Variants of a minibinder against a Microgenomates phosphoesterase

The target is a phosphoesterase from the Microgenomates group.

Target sequence: MRTLVISDSHGHIANLKHIMGFVKKYDISAVIHAGDWNTIESVKTVLEFGVPLYTVMGNADIDEGMEEYLTLNTKGFDRDFLKIEIDGRKIGIIHKALINDKRFESLDVLISGHYHSKEEKMVDFVKFVRPGAVINGVNFAIYETENNSIEFISEKYD

Starting binder sequence: QEDPRDRAEREFALALKAALANEPDPVLRNPARSHAMKKYFRRGPGPDLAQQARDLVEEYRRLAQ

This is the structural model for those sequences.
């Protein structure tokens, strides 16, 4: 199963819409967003594509009612750290990952944002991933549960 | 303890929300917000976050003409 992984969209609806246009191409079964949406409107934009959304809040998620909206309208949400299981893979989602956080010990993959650079590294058998920031362009990753792999996808524009 | 950069980002996001409360055209509000956030990440926090937010919203208005 393939999941689309994004973060740090900071209200950039045009980039979100562009990225969500790849859902059919890559047979995406779920979307993971590691926080810093900035606006409820940008969450609604992603939800309109009808794909299950798992997400957390980031430090810029200051809209009143954001936590309640995410609780009521997403497939999975936690304000701080969300642990989910897709196709037997244990996936953690957090906005800012600290490397010694003991909550990560049981995961196959830890997905985070906050920093706008892409990252893939192994720490004690856990794959740490940052997809890069949506605010900076068409930046996303595809997580494949079958082989625990990440593919980073970017389209340059201007 | 909260990282000073994280605090500044949150404070800028709040200042930007306040600056956009005075934008009556909803079509401009969201693109002005993303423009301002993108410029904030490139330039870093200024000495007056509220003024920086207002200036960046005005910059977008001029670009959208």
């Amino acid at each position: 199963m393939r999941t689309l992984v994004i973060s740090d969209s900071h209200g950039h609806i045009a980039n979100l819409k562009h990225i969500m246009g790849f859902v059919k191409k890559y047979d995406i079964s779920a979307v993971i967003h590691a926080g810093d949406w900035n606006t409820i409107e940008s969450v609604k934009t992603v939800l309109e594509f009808g794909v299950p959304l798992y997400t957390v809040m980031g430090n810029a998620d200051i809209d009143e009612g954001m936590e309640e909206y995410l609780t009521l309208n997403t497939k999975g949400f936690d304000r701080d750290f969300l642990k989910i299981e897709i196709d037997g893979r244990k996936i953690g989602i957090i906005h800012k990952a600290l490397i010694n956080d003991k909550r990560f010990e049981s995961l196959d993959v830890l997905i985070s944002g906050h920093y706008h650079s892409k990252e893939e590294k192994m720490v004690d058998f856990v794959k740490f991933v940052r997809p890069g920031a949506v605010i900076n362009g068409v930046n996303f990753a595809i997580y494949e549960t079958e082989n625990n792999s990440i593919e980073f996808i970017s389209e340059k524009y201007d | 303890q909260e990282d000073p950069r994280d605090r500044a980002e949150r404070e800028f996001a709040l200042a930007l929300k306040a600056a956009l409360a005075n934008e009556p055209d909803p079509v401009l509000r969201n693109p002005a917000r993303s423009h301002a956030m993108k410029k904030y990440f490139r330039r870093g926090p200024g000495p007056d976050l509220a003024q920086q937010a207002r200036d960046l919203v005005e910059e977008y208005r001029r670009l959208a003409q």

Nothing here rests on a binding measurement: every structure and every outcome is a prediction.

The first mutant combines A13L and F41Y, which are predicted to make binding much weaker. In the starting design, A13 on the binder's first helix rests against target A60, and F41 on its second helix lies against target H10, H116 and I135. The mutant cannot be placed reliably on the target. Both new side chains are larger, so crowding is plausible at either site. The starting design remains the parent, the best design so far on which each mutant is built.

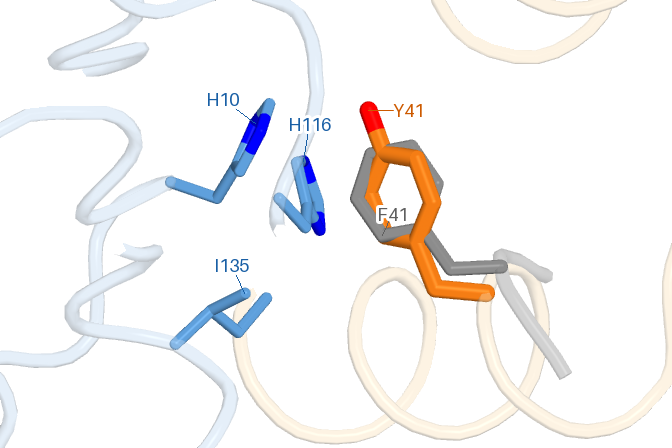
F41Y beside target H10, H116 and I135, with the old side chain in gray, the new one in orange and target residues in blue. Here and below, any dashes link polar atoms that lie close in one sampled model; the description keeps to bonds found in a majority of the models.

For binding to the target, the pair A13I and M37I is predicted to be detrimental. The parent's M37, on the second helix, leans on target H10, while its A13 meets target A60. No dependable bound arrangement emerges for the mutant. Isoleucine branches close to the backbone and may fit poorly at either helical position.

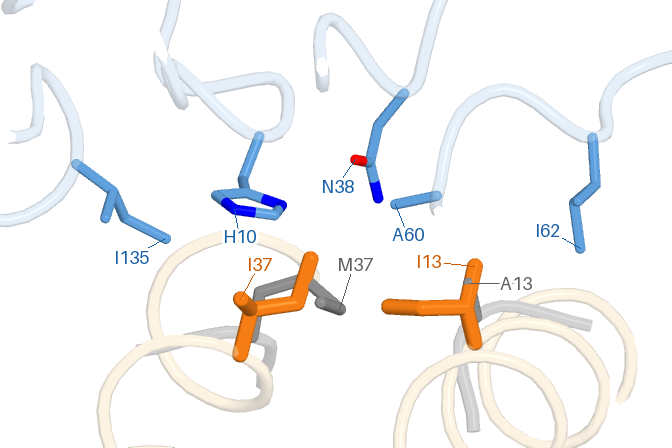
M37I and A13I with target H10, N38, A60, I62 and I135.

With A13H and F41T installed, the design is expected to be a far inferior binder. Its position on the target is uncertain. Histidine puts a polar ring where a methyl group met target A60, and threonine removes the ring that covered target H10, H116 and I135. Either could account for the loss.

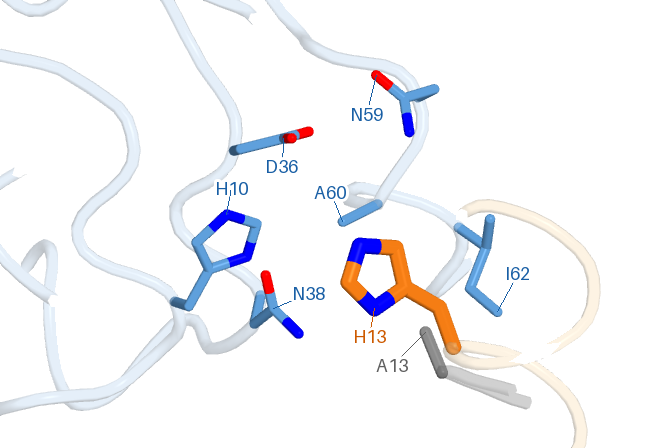
A13H among target residues including N38, N59, A60 and I62.

Predicted affinity after M37L alone is reduced. Leucine keeps the contact with target H10 and adds one with target N38, but binder K17 loses its hold on target I62. A branched side chain may seat the helices less well than flexible methionine does, which would also fit the mutant containing M37I.

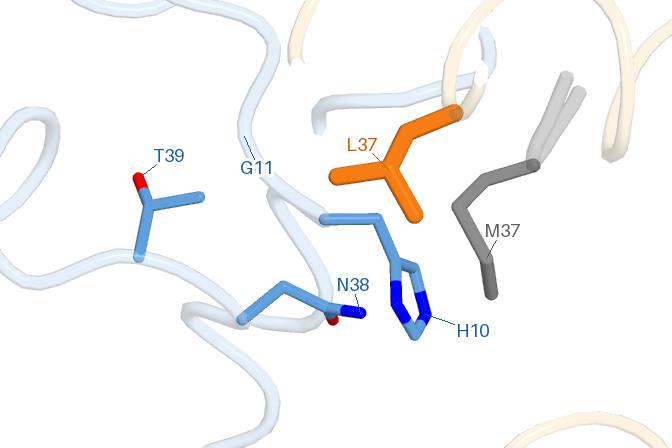
M37L with target H10, G11, N38 and T39.

S34V makes modelled binding much stronger. This second-helix position lies against target H12 both before and after the substitution. Valine probably offers the histidine ring a better nonpolar surface and avoids the cost of partly burying a hydroxyl. The gain comes even though binder D6 stops packing against target H114. The S34V mutant becomes the parent.

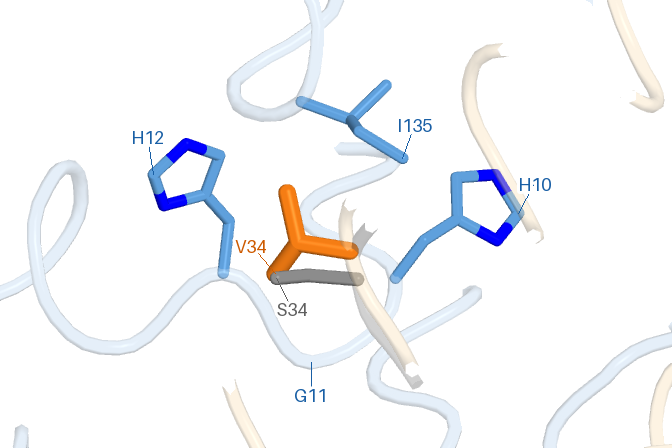
S34V with target H10, G11, H12 and I135.

For binding, P31R is computed to be about neutral. Neither proline nor arginine at this second-helix position keeps a lasting contact with the target, so the substitution is not carried forward.

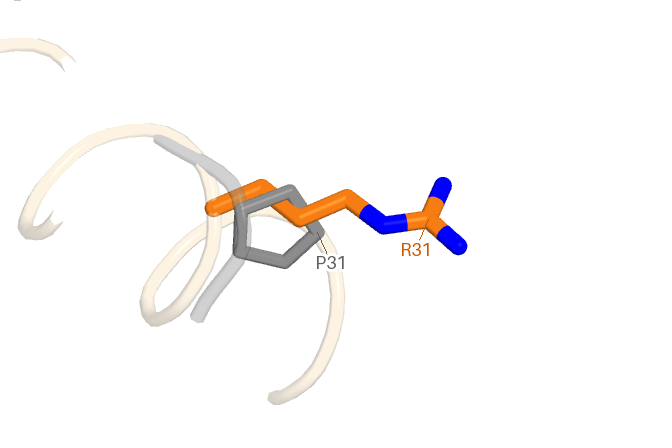
P31R, with no target residue near enough to draw.

With K38I in place, the binder is predicted to be far inferior. The parent's K38, on the second helix, lies against target I135, and the mutant has no well-defined placement. A hydrophobic neighbor does not guarantee that isoleucine will suit: the site may need a flexible chain whose polar tip can reach water or a hydrogen-bond partner.

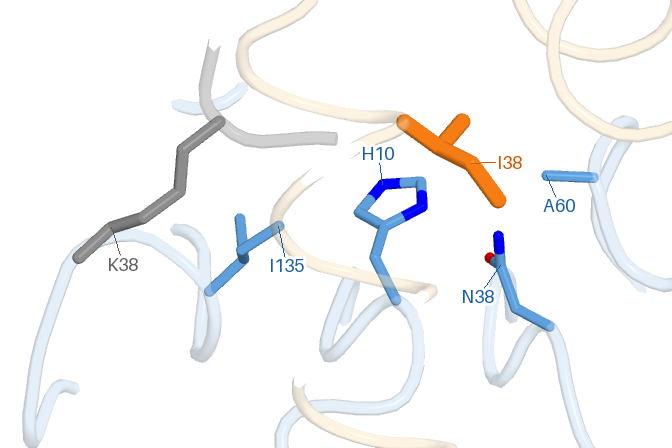
K38I laid onto the parent's pose, with target H10, N38, A60 and I135.

Computed affinity after N30E and F41L is reduced. Binder N30, on the second helix, hydrogen-bonds to the backbone of target G11 and rests on target I13. Glutamate stays against that isoleucine but bonds to the backbone of target I13 and A14 instead. Leucine at binder position 41 still reaches target H10, H116 and I135. The cost could lie in the shifted hydrogen bonding, the loss of the aromatic face, or both.

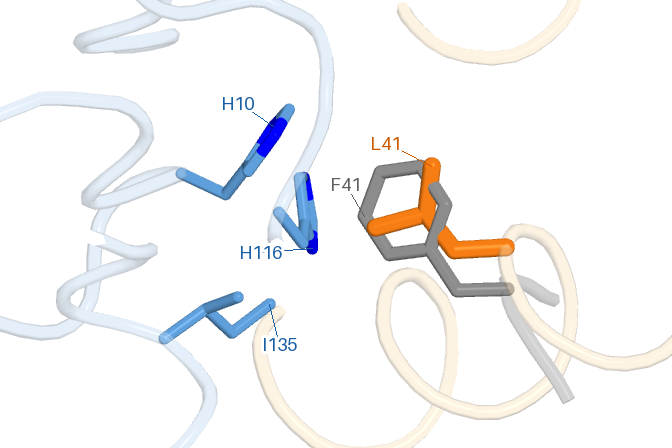
F41L with target H10, H116 and I135.

D3R and A13I together make predicted binding much weaker. The parent's D3, in the loop before the first helix, forms a salt bridge with target K96, and its A13 only grazes target N38, A60 and I62. The mutant does not settle into a trustworthy complex. Arginine would face a like charge, and isoleucine may need more room than the site offers, but the two effects cannot be separated.

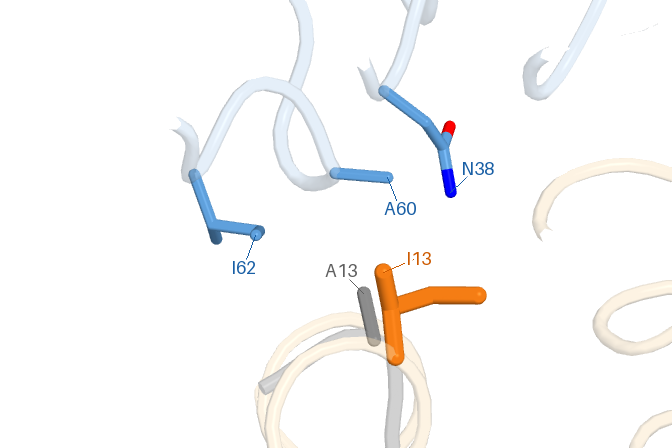
A13I laid onto the parent's pose, with target N38, A60 and I62.

For binding to the target, L14M is expected to be roughly neutral. Leucine and methionine at this first-helix position both rest on target I62, which seems to accept either nonpolar partner. The parent keeps leucine.

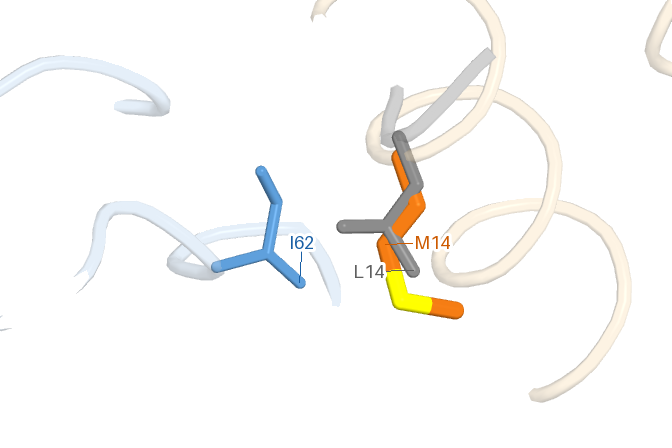
L14M beside target I62.

Carrying A13E alone, the design is predicted to be a far poorer binder. The parent's alanine sits just within reach of target N38, A60 and I62, and with glutamate no reliable complex is found. Burying a charge may be costly, but mutants with leucine, isoleucine or histidine here also lose ground, albeit alongside other substitutions. Lack of space is the simplest explanation that covers them all.

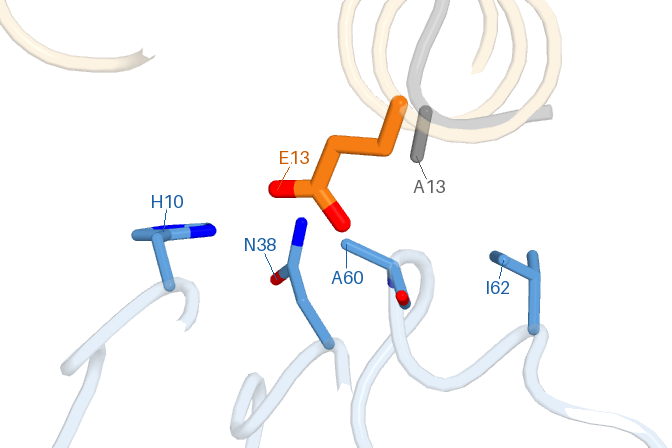
A13E laid onto the parent's pose, with target H10, N38, A60 and I62.

Modelled affinity after V34T is reduced. Threonine still contacts target H12 and has nearly the shape of valine, with a hydroxyl in place of one methyl group. Together with the weaker prediction for serine, this suggests that the site rewards nonpolar character and that shape alone is not enough.

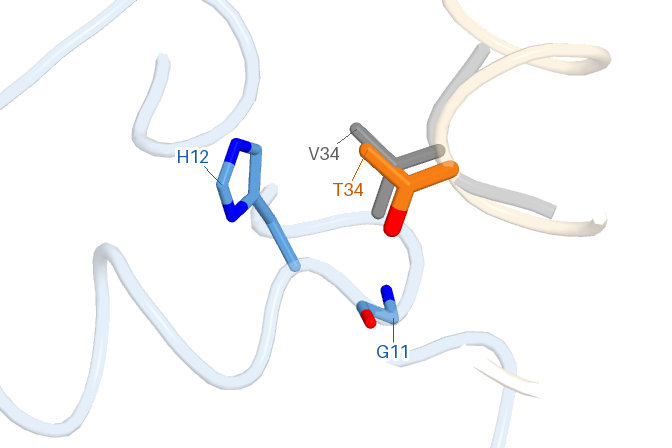
V34T with target G11 and H12.

R33W and K38Q together are predicted to make binding stronger. On the second helix, the parent's R33 rests on target T39. Tryptophan keeps that contact, spreads onto target G11 and N38, and hydrogen-bonds to the backbone of target H10. Glutamine at binder position 38 stays against target I135 and adds a hydrogen bond to its backbone, something an isoleucine side chain cannot do. Target I62 meanwhile gains binder A13 as a partner and loses binder K17. Both new residues combine packing with a polar bond, so neither can take sole credit. This mutant, which retains V34, becomes the parent.

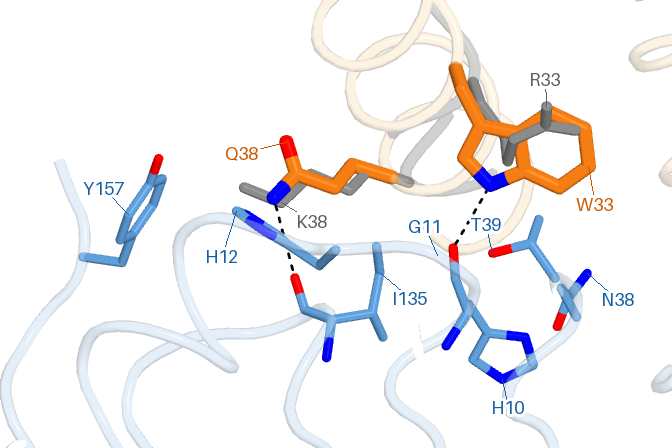
R33W and K38Q with target residues including H10, G11, N38, T39 and I135.

For binding, the combination of R10E and N30M is computed to be strongly detrimental. Binder R10 on the first helix lies against target I62, whereas the shorter glutamate only brushes target N59 and I62. Methionine at binder position 30 keeps the contact with target I13 but gives up the hydrogen bond to target G11. Binder D6, A13 and W33 also lose their packing with target N59, I62 and G11, respectively, although binder K17 returns to target I62. The interface appears to loosen along both helices, and either substitution could be responsible.

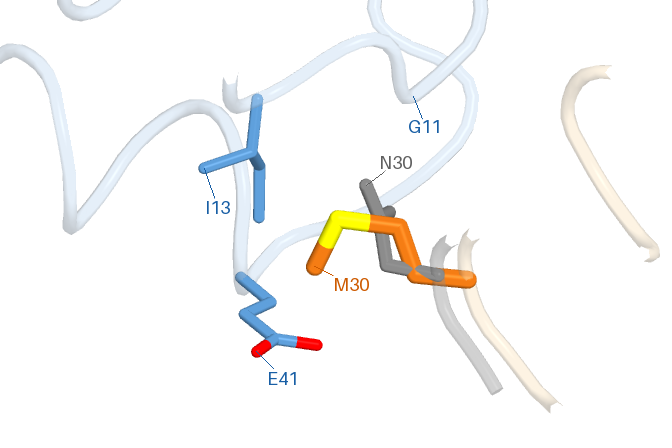
N30M with target G11, I13 and E41.

With V34H installed, the binder is expected to be far inferior. Valine fits against target H12, but the histidine mutant cannot be positioned with any certainty. Its ring is probably too large and too polar for a site where valine also outperforms serine and threonine.

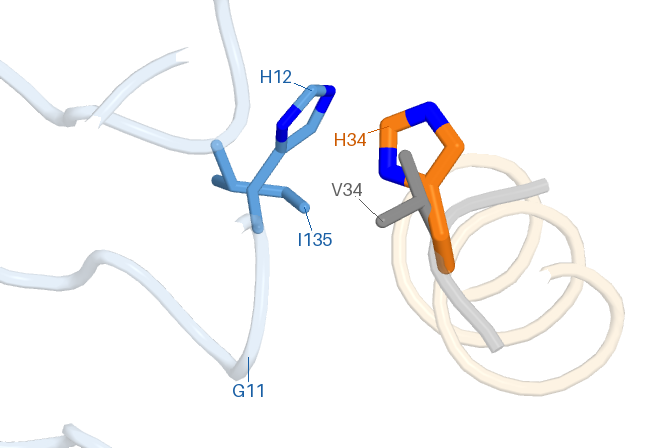
V34H with target G11, H12 and I135.

Predicted affinity after K39Q is essentially unchanged. Neither side chain at this second-helix position engages the target consistently. Binder K17 regains its contact with target I62 to no evident benefit, and the parent keeps lysine at position 39.

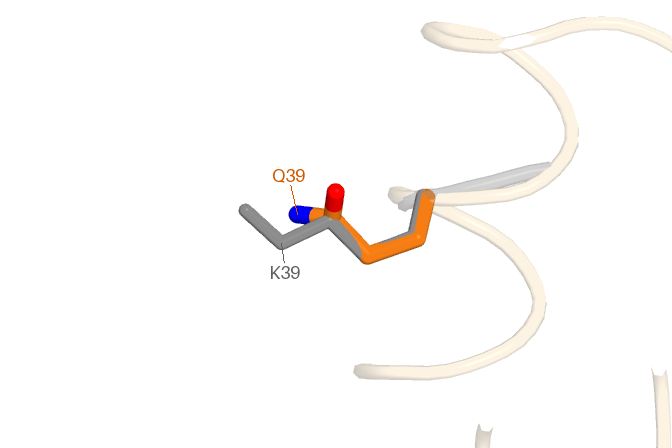
K39Q, with no target residue near enough to draw.

D3E and F41A make computed binding much weaker. Glutamate preserves the salt bridge to target K96. Alanine, however, only skims target H116 and N136, where phenylalanine covered target H10, H116 and I135, and a new contact between binder M37 and target I135 does not make up the difference. Losing the ring is the likelier cause, though neither substitution is tested alone.

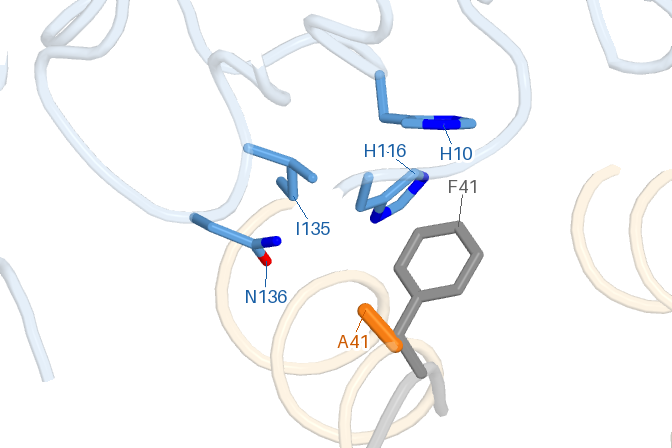
F41A with target H10, H116, I135 and N136.

For binding to the target, P31R, now made in the parent carrying W33 and Q38, is predicted to be beneficial. As before, neither proline nor arginine holds a persistent contact with the target, so the contacts do not explain the gain or why the same substitution is neutral in the earlier parent. This time it is kept.

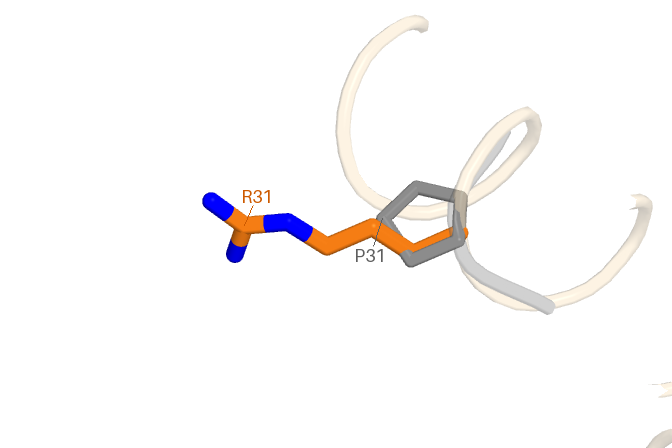
P31R on the binder, with no target residue close enough to be shown.

The best design overall carries P31R, R33W, S34V and K38Q. It has a confidently modelled interface and is predicted to bind far better than the starting design.

Final binder sequence: QEDPRDRAEREFALALKAALANEPDPVLRNRAWVHAMQKYFRRGPGPDLAQQARDLVEEYRRLAQ

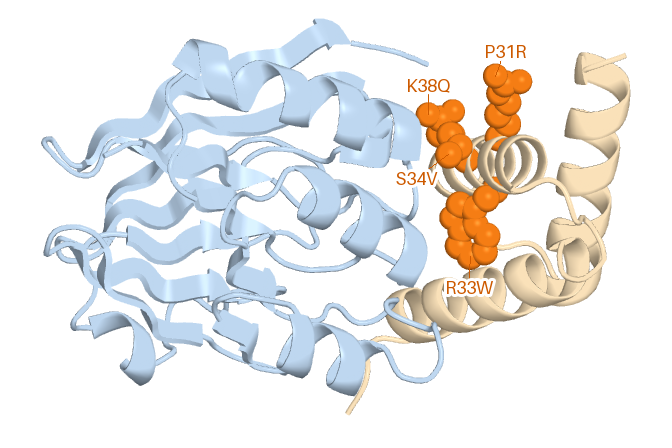
The whole final complex, with the target in pale blue, the binder in pale orange and the side chains that differ from the start as orange spheres.

The predictions favor a second helix that fits closely over target residues 10 to 13 and I135. The clearest preference is for a compact nonpolar side chain, valine, at binder position 34 against target H12. Around it, they favor N30 bonding to the backbone of target G11, flexible M37 on target H10, and the F41 ring across target H10, H116 and I135. Binder W33 and Q38 are favored as a pair, each combining packing with a hydrogen bond to the target backbone. The evidence for binder positions 30 and 41 also comes only from double mutants. Arginine at binder position 31 helps only in the later parent, for no evident reason.

On the first helix, the predictions favor keeping position 13 as small as alanine, with binder R10, L14 and K17 gathered around target I62. Methionine serves about as well at position 14. The best design also keeps an acidic D6 paired with target K96 and a basic K17 paired with target D63, though neither binder position is varied here. The binder changes to avoid are added bulk or charge at 13, polar or large residues at 34, leucine or isoleucine at 37, isoleucine at 38, and probably any loss of the phenylalanine at 41.